The target, an S9 family peptidase from an Acidobacteriota bacterium (possibly just one domain of it), offers a surface built largely of β-strands. A binder has to pair with backbone amides, cover hydrophobic side chains and accommodate nearby charges, all in one fold. Here the binder is a 91-residue minibinder. Every structure and every change in binding described below is computed, and none has been measured.

Target sequence: MNLPDLKQIAAVNRSTHPIARWPLTFESNFPMALDAANHRLFVATRTPPRFLVFDTNSGRLVATLPAVQDADDLYYDSARRRVYIPGGEGYISVFRQDDADHYDLLAKVDSAIGARTAGYFGKGRKAFDRFYLAVPARADHGAEIWIYTAQD

Starting binder: QNNLLRERFRISIDRFSDNFPRRADSLFDVLLEEFPVDDEEDAREVAEILVRFFKAFGGDDDDALERFERYMRERIGGVLYVFPVRYRFFV

Backbone model:
């Protein structure tokens, strides 16, 4: 998550809504990603577990969908128009962006309990289709990195 | 419908067992084999992933970031570390 994106959201909200940061915090930190071309900010919350979409021009809430519990990351796949949210509940929420205003749950992809941290790496230099999940050590194995490949 | 992500495959981190602080360079070596760092943008992206994964594997260690910064400085020099603002966003 990028600090300038948080400042942009905070500045917009402060100029328009004196307490606009309240909905964005929900008393927990937020993983975020930006769809700059469509002026959309994606946010995952924990309490309640939601996927939120904001208009960066107005600060308006465009969409709200249920999401995986115990989320700690969020990635936007602009090539496929999808949002990936890993959560410690044990799956990855995959949302489809049909357009700037319409979003649907596409899939719940099995992962591992406690695995909420991920990297989505490779734009520009390697296959952009890889999602790296940190899987903590468990009784039957040490710590692992699970690699998922995005499918068209 | 849900097969838009390949189910999974694993890179076992044998050198990255439950002793992550002693094995931080092994995690970095594994990721560098997958994603060679050729420029500053790559270095930033890899560093951000490594910091987040270090915390994920180190549990609730309050000094996890400081230990990771030390290992990164010792292993790959200052290039990745010169962007401290960016890895604050892993938290």
């Amino acid at each position: 998550m990028n600090l300038p994106d948080l400042k942009q959201i905070a500045a917009v909200n402060r100029s328009t809504h004196p307490i606009a940061r309240w909905p964005l915090t929900f008393e927990s930190n937020f993983p975020m990603a930006l769809d700059a071309a469509n002026h959309r900010l994606f946010v995952a919350t924990r309490t309640p577990p939601r996927f939120l979409v904001f208009d960066t021009n107005s600060g308006r809430l465009v969409a709200t969908l249920p999401a995986v519990q115990d989320a700690d990351d969020l990635y936007y796949d602009s090539a496929r128009r999808r949002v990936y949210i890993p959560g410690g509940e044990g799956y990855i929420s995959v949302f489809r962006q049909d357009d700037a205003d319409h979003y649907d749950l596409l899939a719940k992809v099995d992962s591992a309990i406690g695995a909420r941290t991920a990297g989505y790496f490779g734009k520009g230099r390697k296959a952009f289709d890889r999602f790296y999940l940190a899987v903590p050590a468990r009784a039957d194995h040490g710590a692992e990195i699970w690699i998922y490949t995005a499918q068209d | 419908q849900n097969n838009l992500l390949r189910e999974r495959f694993r890179i076992s981190i044998d050198r990255f067992s439950d002793n992550f602080p002693r094995r931080a360079d092994s995690l970095f070596d594994v990721l560098l084999e997958e994603f060679p760092v050729d420029d500053e943008e790559d270095a930033r992206e890899v560093a951000e992933i490594l910091v987040r994964f270090f915390k994920a594997f180190g549990g609730d260690d309050d000094d996890a970031l400081e230990r990771f910064e030390r290992y990164m400085r010792e292993r790959i020099g200052g290039v990745l570390y010169v962007f401290p603002v960016r890895y604050r966003f892993f938290v």

At the start, the binder's first strand runs alongside target I145 to T149, while its second helix lies across target T117 to F121. All replacements are in the binder. Each mutant is made from, and compared with, the best design so far, called the reference.

## Mutant 1: L4V, E34P, F53Y

Together, L4V, E34P and F53Y are expected to reduce affinity. In the reference, loop residue L4 rests against target R82 and L106, E34 in the first helix pairs with target R130, and F53 in the second helix fills a largely hydrophobic patch around target A134 and I145. The mutant cannot be placed reliably. A helix-disturbing proline or a buried hydroxyl could be responsible.

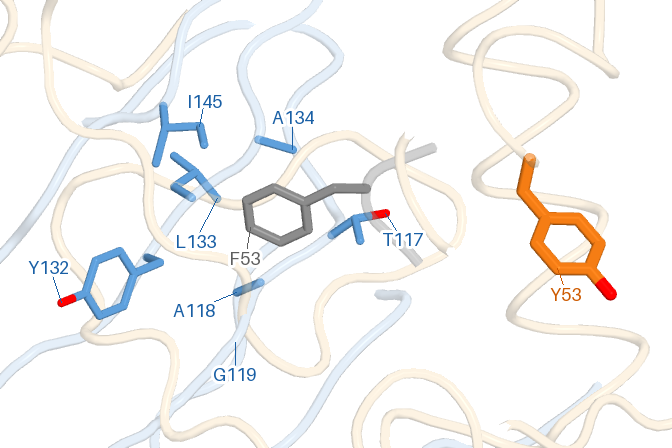
F53Y near target Y132, A134 and I145, overlaid on the earlier pose, with the old side chain gray, the new one orange and target residues blue. Here and below, any dashes link polar atoms that lie close in one sampled model; only those that persist from model to model count as bonds in the text.

## Mutant 2: L4P, M72L

With L4P and M72L, the binder is predicted to bind more tightly. P4 keeps the backbone hydrogen bond to target Q151 and the contact with L106, trading target R82 for V94, A107 and V109. Its compact ring plausibly suits this nonpolar patch. Position 72, in the third helix, has no lasting target contact either way but could matter through the fold. This mutant becomes the reference.

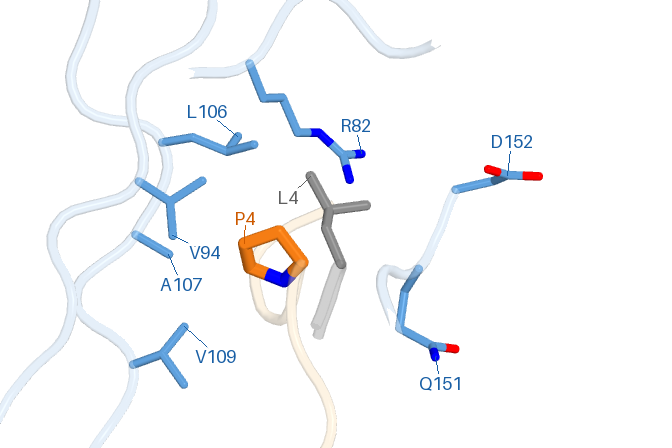
L4P among target R82, V94, L106, A107, V109 and Q151.

## Mutant 3: N2T, V91R

N2T with V91R is expected to help. Near the N-terminus, neither N2 nor T2 engages the target consistently. At the C-terminus, V91 is likewise free, whereas R91 grazes target S28, N29 and D72. Attraction to the aspartate is possible, but such faint contacts explain little. Both replacements are carried forward.

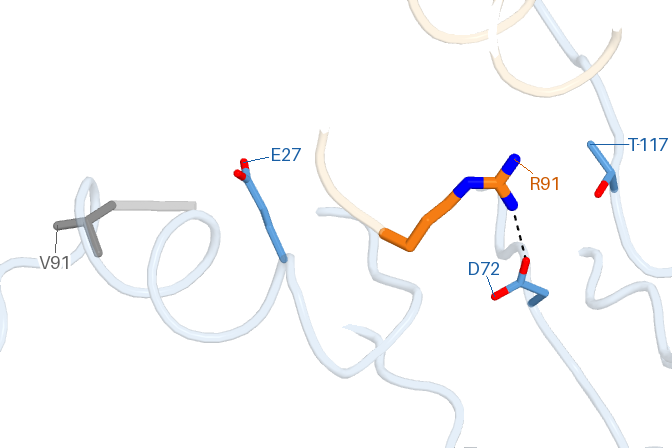
V91R near target E27, D72 and T117, with the old binder overlaid on the new pose.

## Mutant 4: L31D, F53E

L31D and F53E are predicted to be severely damaging, and are dropped. L31, in the first helix, leans on target Y132, and F53 covers target T117 to G119, Y132, A134 and I145. No dependable complex emerges for the mutant. Burying carboxylates at these sites would strip them of water without supplying a positive partner, a likely source of the loss.

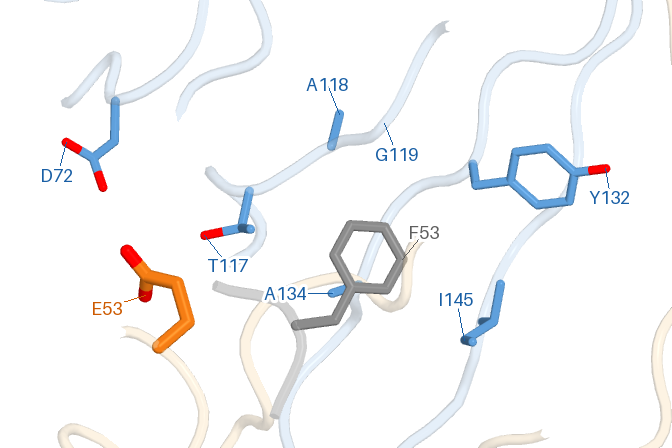
F53E amid target T117, A118, Y132, A134 and I145, overlaid on the earlier pose.

## Mutant 5: R52F, F57D

The modelled interaction gets much weaker with R52F and F57D, both in the second helix. R52 forms a salt bridge with target D73 and hydrogen bonds to target Y75 and the A118 backbone, none of which a phenyl ring can supply. F57 covers target A134, A143, E144 and I145, an unpromising place for a negative charge. The mutant's placement is uncertain, and either mismatch could account for that.

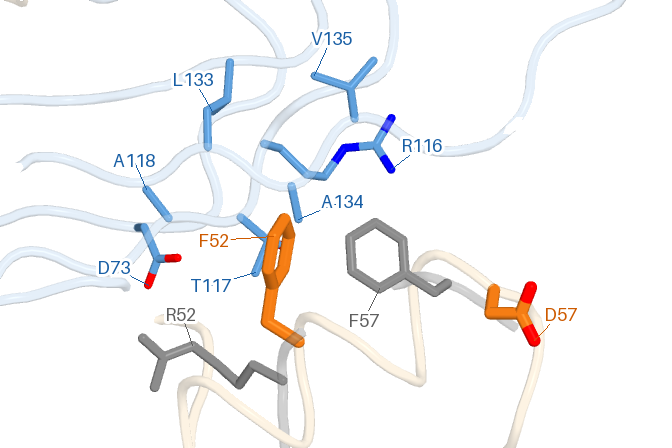
R52F and F57D near target D73, T117, A118 and A134, overlaid on the earlier pose.

## Mutant 6: E7A, P36I

E7A combined with P36I is expected to hurt. Strand residue 7 still meets target Y148 as alanine, though with less side chain to offer. In the loop between the first two helices, P36 lies against target F128, a contact that isoleucine fails to hold. Binder L5 also loses target V94. Proline may shape this loop, but its role is not isolated.

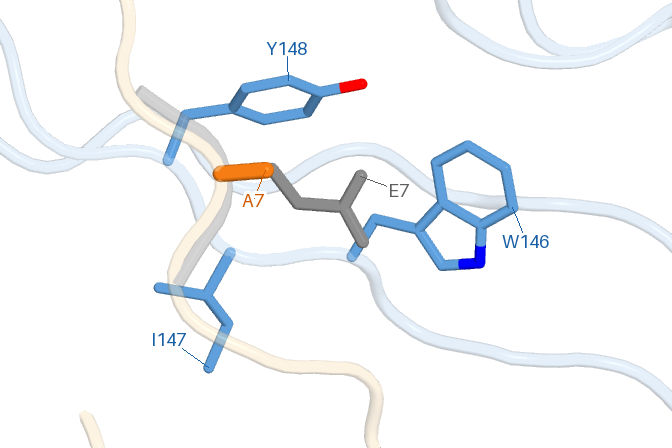
E7A beside target W146, I147 and Y148.

## Mutant 7: E7M, R10L, I11S

E7M, R10L and I11S are expected to reduce affinity sharply. All lie in the pairing strand, where E7 contacts target Y148, R10 lies over target W146, and I11 touches target I147 while hydrogen bonding to the I145 backbone. The mutant has no trustworthy pose. Serine could keep that backbone bond, but it gives up isoleucine's nonpolar bulk and strand preference, which may be part of the cost.

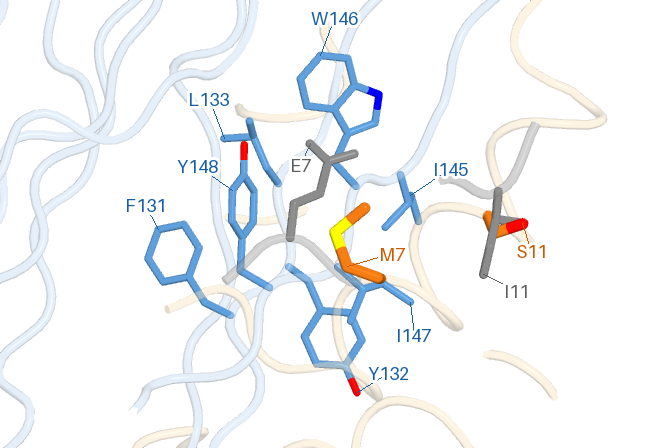
I11S and E7M along target I145 to Y148, overlaid on the earlier pose.

## Mutant 8: E34D, D38A

E34D and D38A are predicted to be tolerated, with little change either way. E34 sits against target Y132 in the current reference, and the shorter aspartate instead forms a salt bridge with target R130. Loop residue D38, paired with target R125 in the starting model, no longer holds a contact, and neither does alanine. The salt bridge brings no evident net gain, and the reference stands.

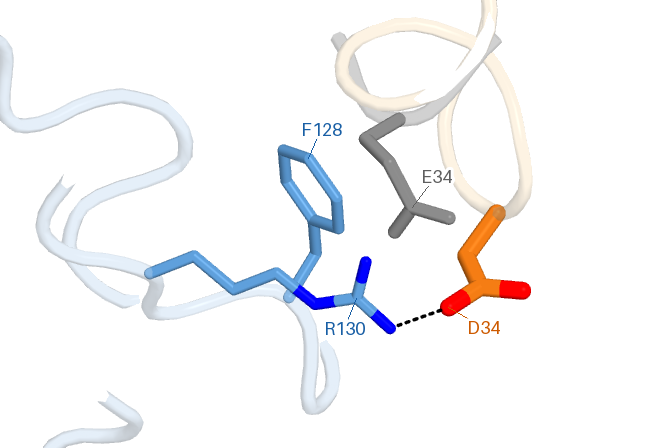
E34D near target F128 and R130, with the old binder overlaid on the new pose.

## Mutant 9: R52M, F53L

The mutant carrying R52M and F53L is predicted to bind far more weakly. Methionine loses the whole polar network around target D73, and leucine retains only target I145 from the phenylalanine's broad patch. The binder moves: its F35 goes from target F121 to R130, and its I49 leaves target G119. Hydrophobicity alone seems insufficient for this pair, which probably depends on charge, ring shape or both.

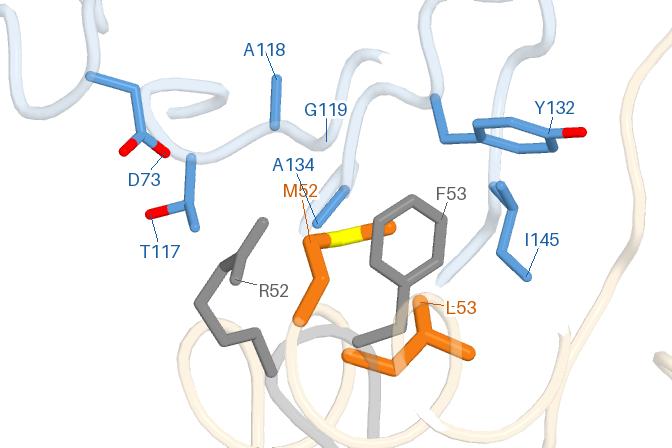
F53L and R52M near target D73, T117, Y132, A134 and I145.

## Mutant 10: R10Y, E34L, R91K

The modelled interaction gets weaker with R10Y, E34L and R91K. Tyrosine keeps the contact with target W146, L34 has a backbone hydrogen bond to target Y132 in place of glutamate's packing, and K91 settles against target Y75 instead of skimming D72 and its neighbours. These contacts do not explain the decline.

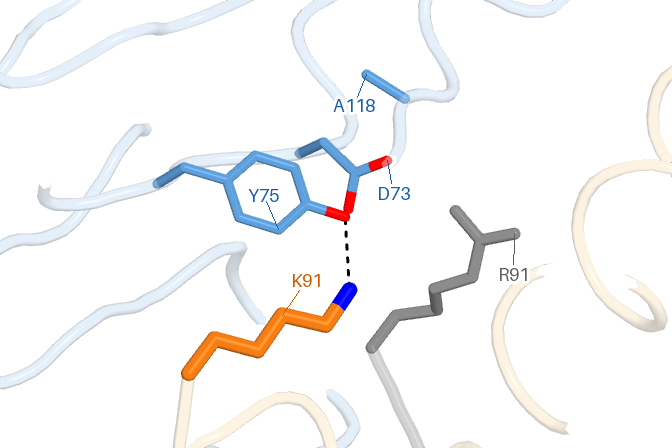
R91K near target D73, Y75 and A118, with the old binder overlaid on the new pose.

## Mutant 11: P4F, F35L

P4F and F35L are expected to leave affinity about the same. F4 keeps the backbone bond to target Q151 and most of proline's partners, losing V109, while binder L5 loses target V94. Loop residue 35 contacts target F121 and Y132 as either phenylalanine or leucine. Both sites appear to accept more than one nonpolar shape, and the reference is unchanged.

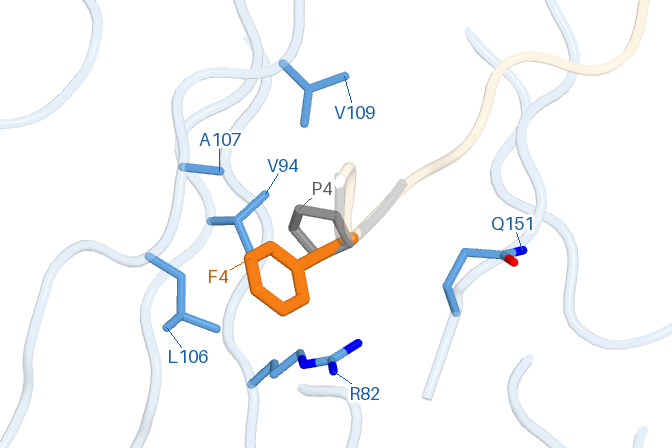
P4F among target R82, V94, L106, A107, V109 and Q151.

## Mutant 12: Q1M, F57L

Q1M together with F57L is predicted to be damaging. The N-terminal glutamine only brushes target Q151, and methionine makes no stable contact. L57 keeps target A134 and A143 but loses E144 and I145. The binder also repositions, bringing its R52 against target T117. Reduced coverage at 57 may matter in this setting, although the two replacements cannot be separated.

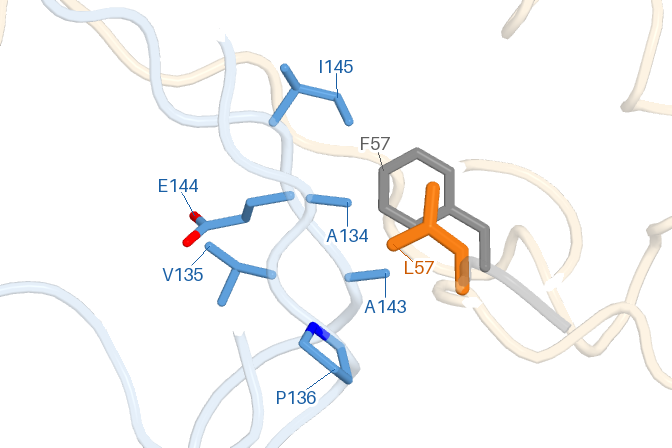
F57L beside target A134 to P136 and A143 to I145.

## Mutant 13: F9R, F35M, R52K

F9R, F35M and R52K are expected to enhance affinity. Strand residue R9 preserves both the backbone bond and the packing with target I147, and M35 still contacts target F121 and Y132. K52 retains arginine's bonds to target D73, Y75 and A118 and adds contact with T117. Binder R8 now reaches target I147 and R130, despite the latter's like charge. Keeping the polar network while extending the packing may explain the gain. All three enter the reference.

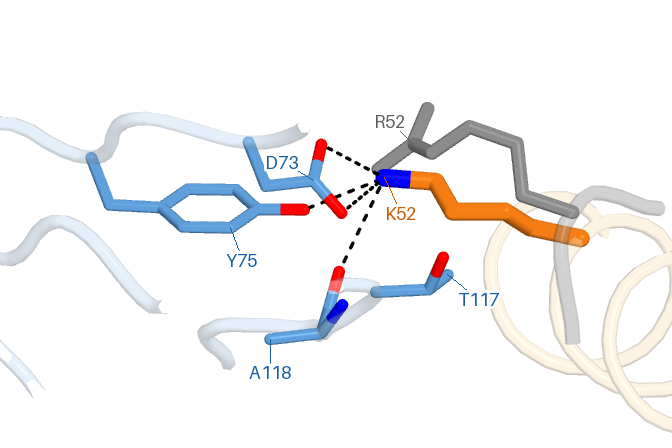
R52K with target D73, Y75, T117 and A118.

## Mutant 14: L5D, E34R, E45D

L5D, E34R and E45D are expected to hurt badly. L5, at the start of the strand, occupies a pocket of target Y84, I92, V109, F131, Y148 and A150, and aspartate loses all of it. R34 keeps target I147 but gives up the salt bridge to R130 and the backbone bonds to R130 and Y132. D45, in the second helix, keeps target F121 but loses a salt bridge to K123. The binder is displaced, with P4 and E7 also shedding contacts. The emptied pocket is a likely contributor.

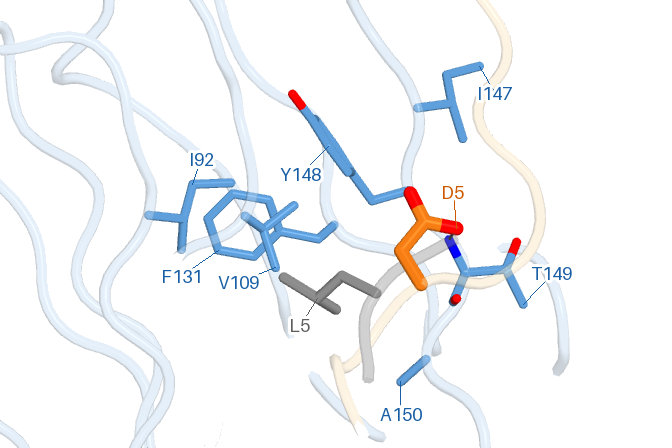
L5D near target I92, V109, F131, Y148 and A150.

## Mutant 15: E34Q, F57L

With E34Q and F57L, the modelled interaction gets stronger, and both are kept. Q34 gives up target R130 but retains the backbone bond to Y132 and contact with I147. L57 keeps target A134 and A143, exchanging I145 for V135 and P136. Binder S12 gains a hydrogen bond to target E144 and binder L27 meets target I145, while binder R8 and I13 lose contacts. Since F57L also appears in mutant 12, with the opposite outcome, its value may depend on the surrounding sequence, or its companion replacements may decide the result.

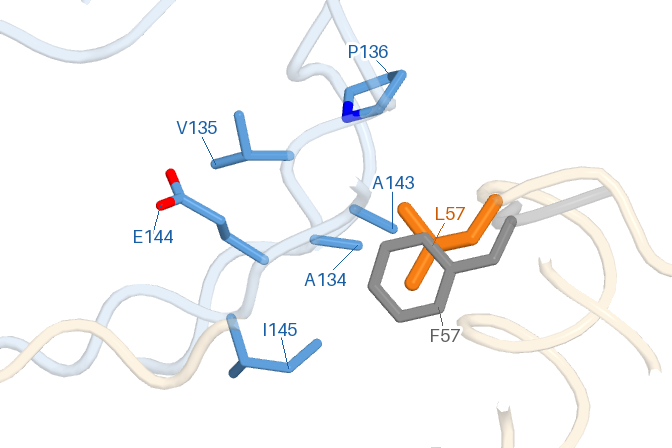
F57L with target A134, V135, P136 and A143 to I145.

## Mutant 16: E7P, P36G

The E7P and P36G mutant is predicted to bind more weakly. P7 still touches target Y148, but proline fits poorly in a regular strand. G36 loses target F128, as isoleucine does in mutant 6. Binder S12 and Q34 lose their hydrogen bonds to the target, although binder I13 gains contacts with target A143 and I145. Both mutants alter positions 7 and 36 together, so either could be the sensitive one.

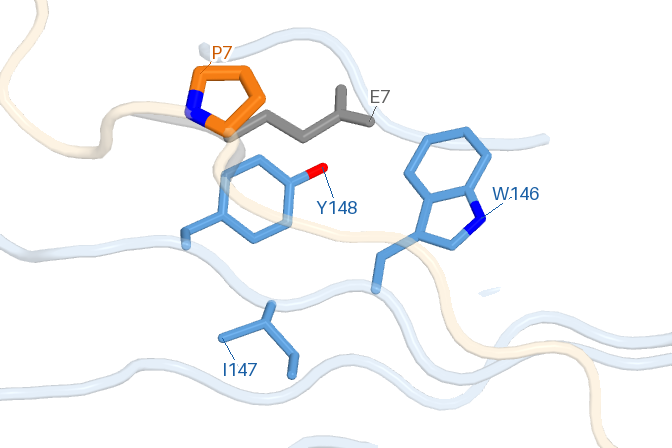
E7P alongside target W146, I147 and Y148.

## Mutant 17: S12E, E45D

S12E and E45D are expected to reduce affinity. At the end of the strand, S12 hydrogen bonds to target E144. Glutamate bonds instead to the target G142 backbone and sits against E144, where like charges may repel. The shorter D45 scarcely reaches target F121. Binder I13 gains a backbone bond to target A143, but binder I11 and L31 lose target I147 and I145, respectively.

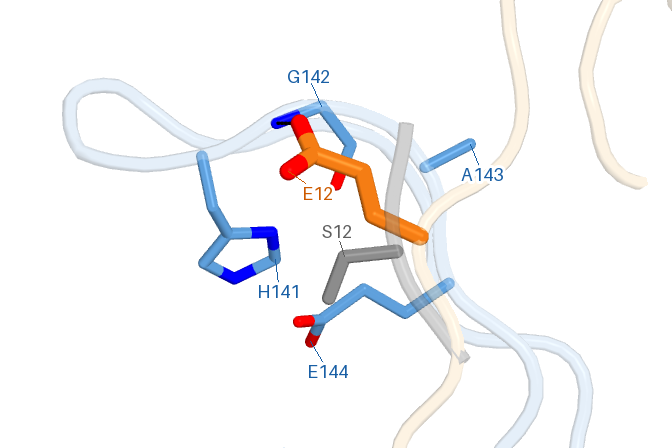
S12E near target H141, G142, A143 and E144.

## What the target asks of a binder

The best design overall is mutant 15, which is predicted to bind far more tightly than the start and has a confidently modelled interface. It carries N2T, L4P, F9R, E34Q, F35M, R52K, F57L, M72L and V91R.

Final binder: QTNPLRERRRISIDRFSDNFPRRADSLFDVLLEQMPVDDEEDAREVAEILVKFFKALGGDDDDALERFERYLRERIGGVLYVFPVRYRFFR

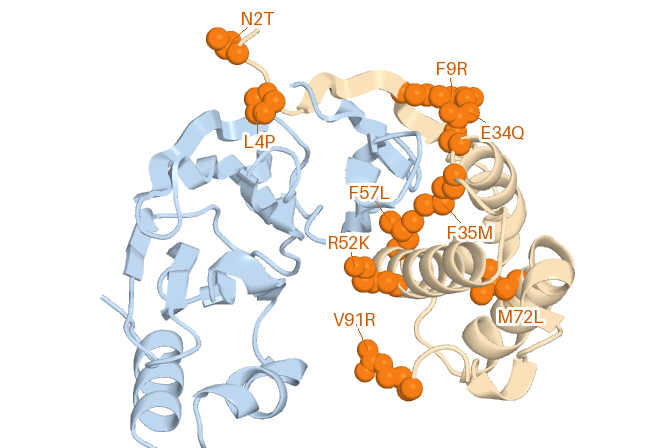
The final complex, with the target pale blue, the binder pale orange and side chains that differ from the start as orange spheres.

Because replacements always come in groups, the preferences at single positions are inferences. The predictions favor an intact binder strand paired with target I145 to T149. It is anchored by L5 in the hydrophobic pocket and a nonpolar residue at 4, with I11 against target I147 and a small hydrogen-bonding S12 facing target E144.

On the second helix, they favor a positive hydrogen-bond donor at 52, lysine or arginine, for target D73, Y75 and A118. Next to it they favor phenylalanine at 53, a hydrophobic residue at 57, and glutamate over aspartate at 45 to reach target F121. Around target Y132, F121 and F128, they favor leucine at 31, any of several nonpolar side chains at 35, and proline at 36. Glutamine serves at 34, so a salt bridge to target R130 appears dispensable.

The changes to avoid, on these predictions, are acidic residues at the hydrophobic positions 5, 31, 53 and 57, loss of the positive charge at 52, and proline within the pairing strand or at 34.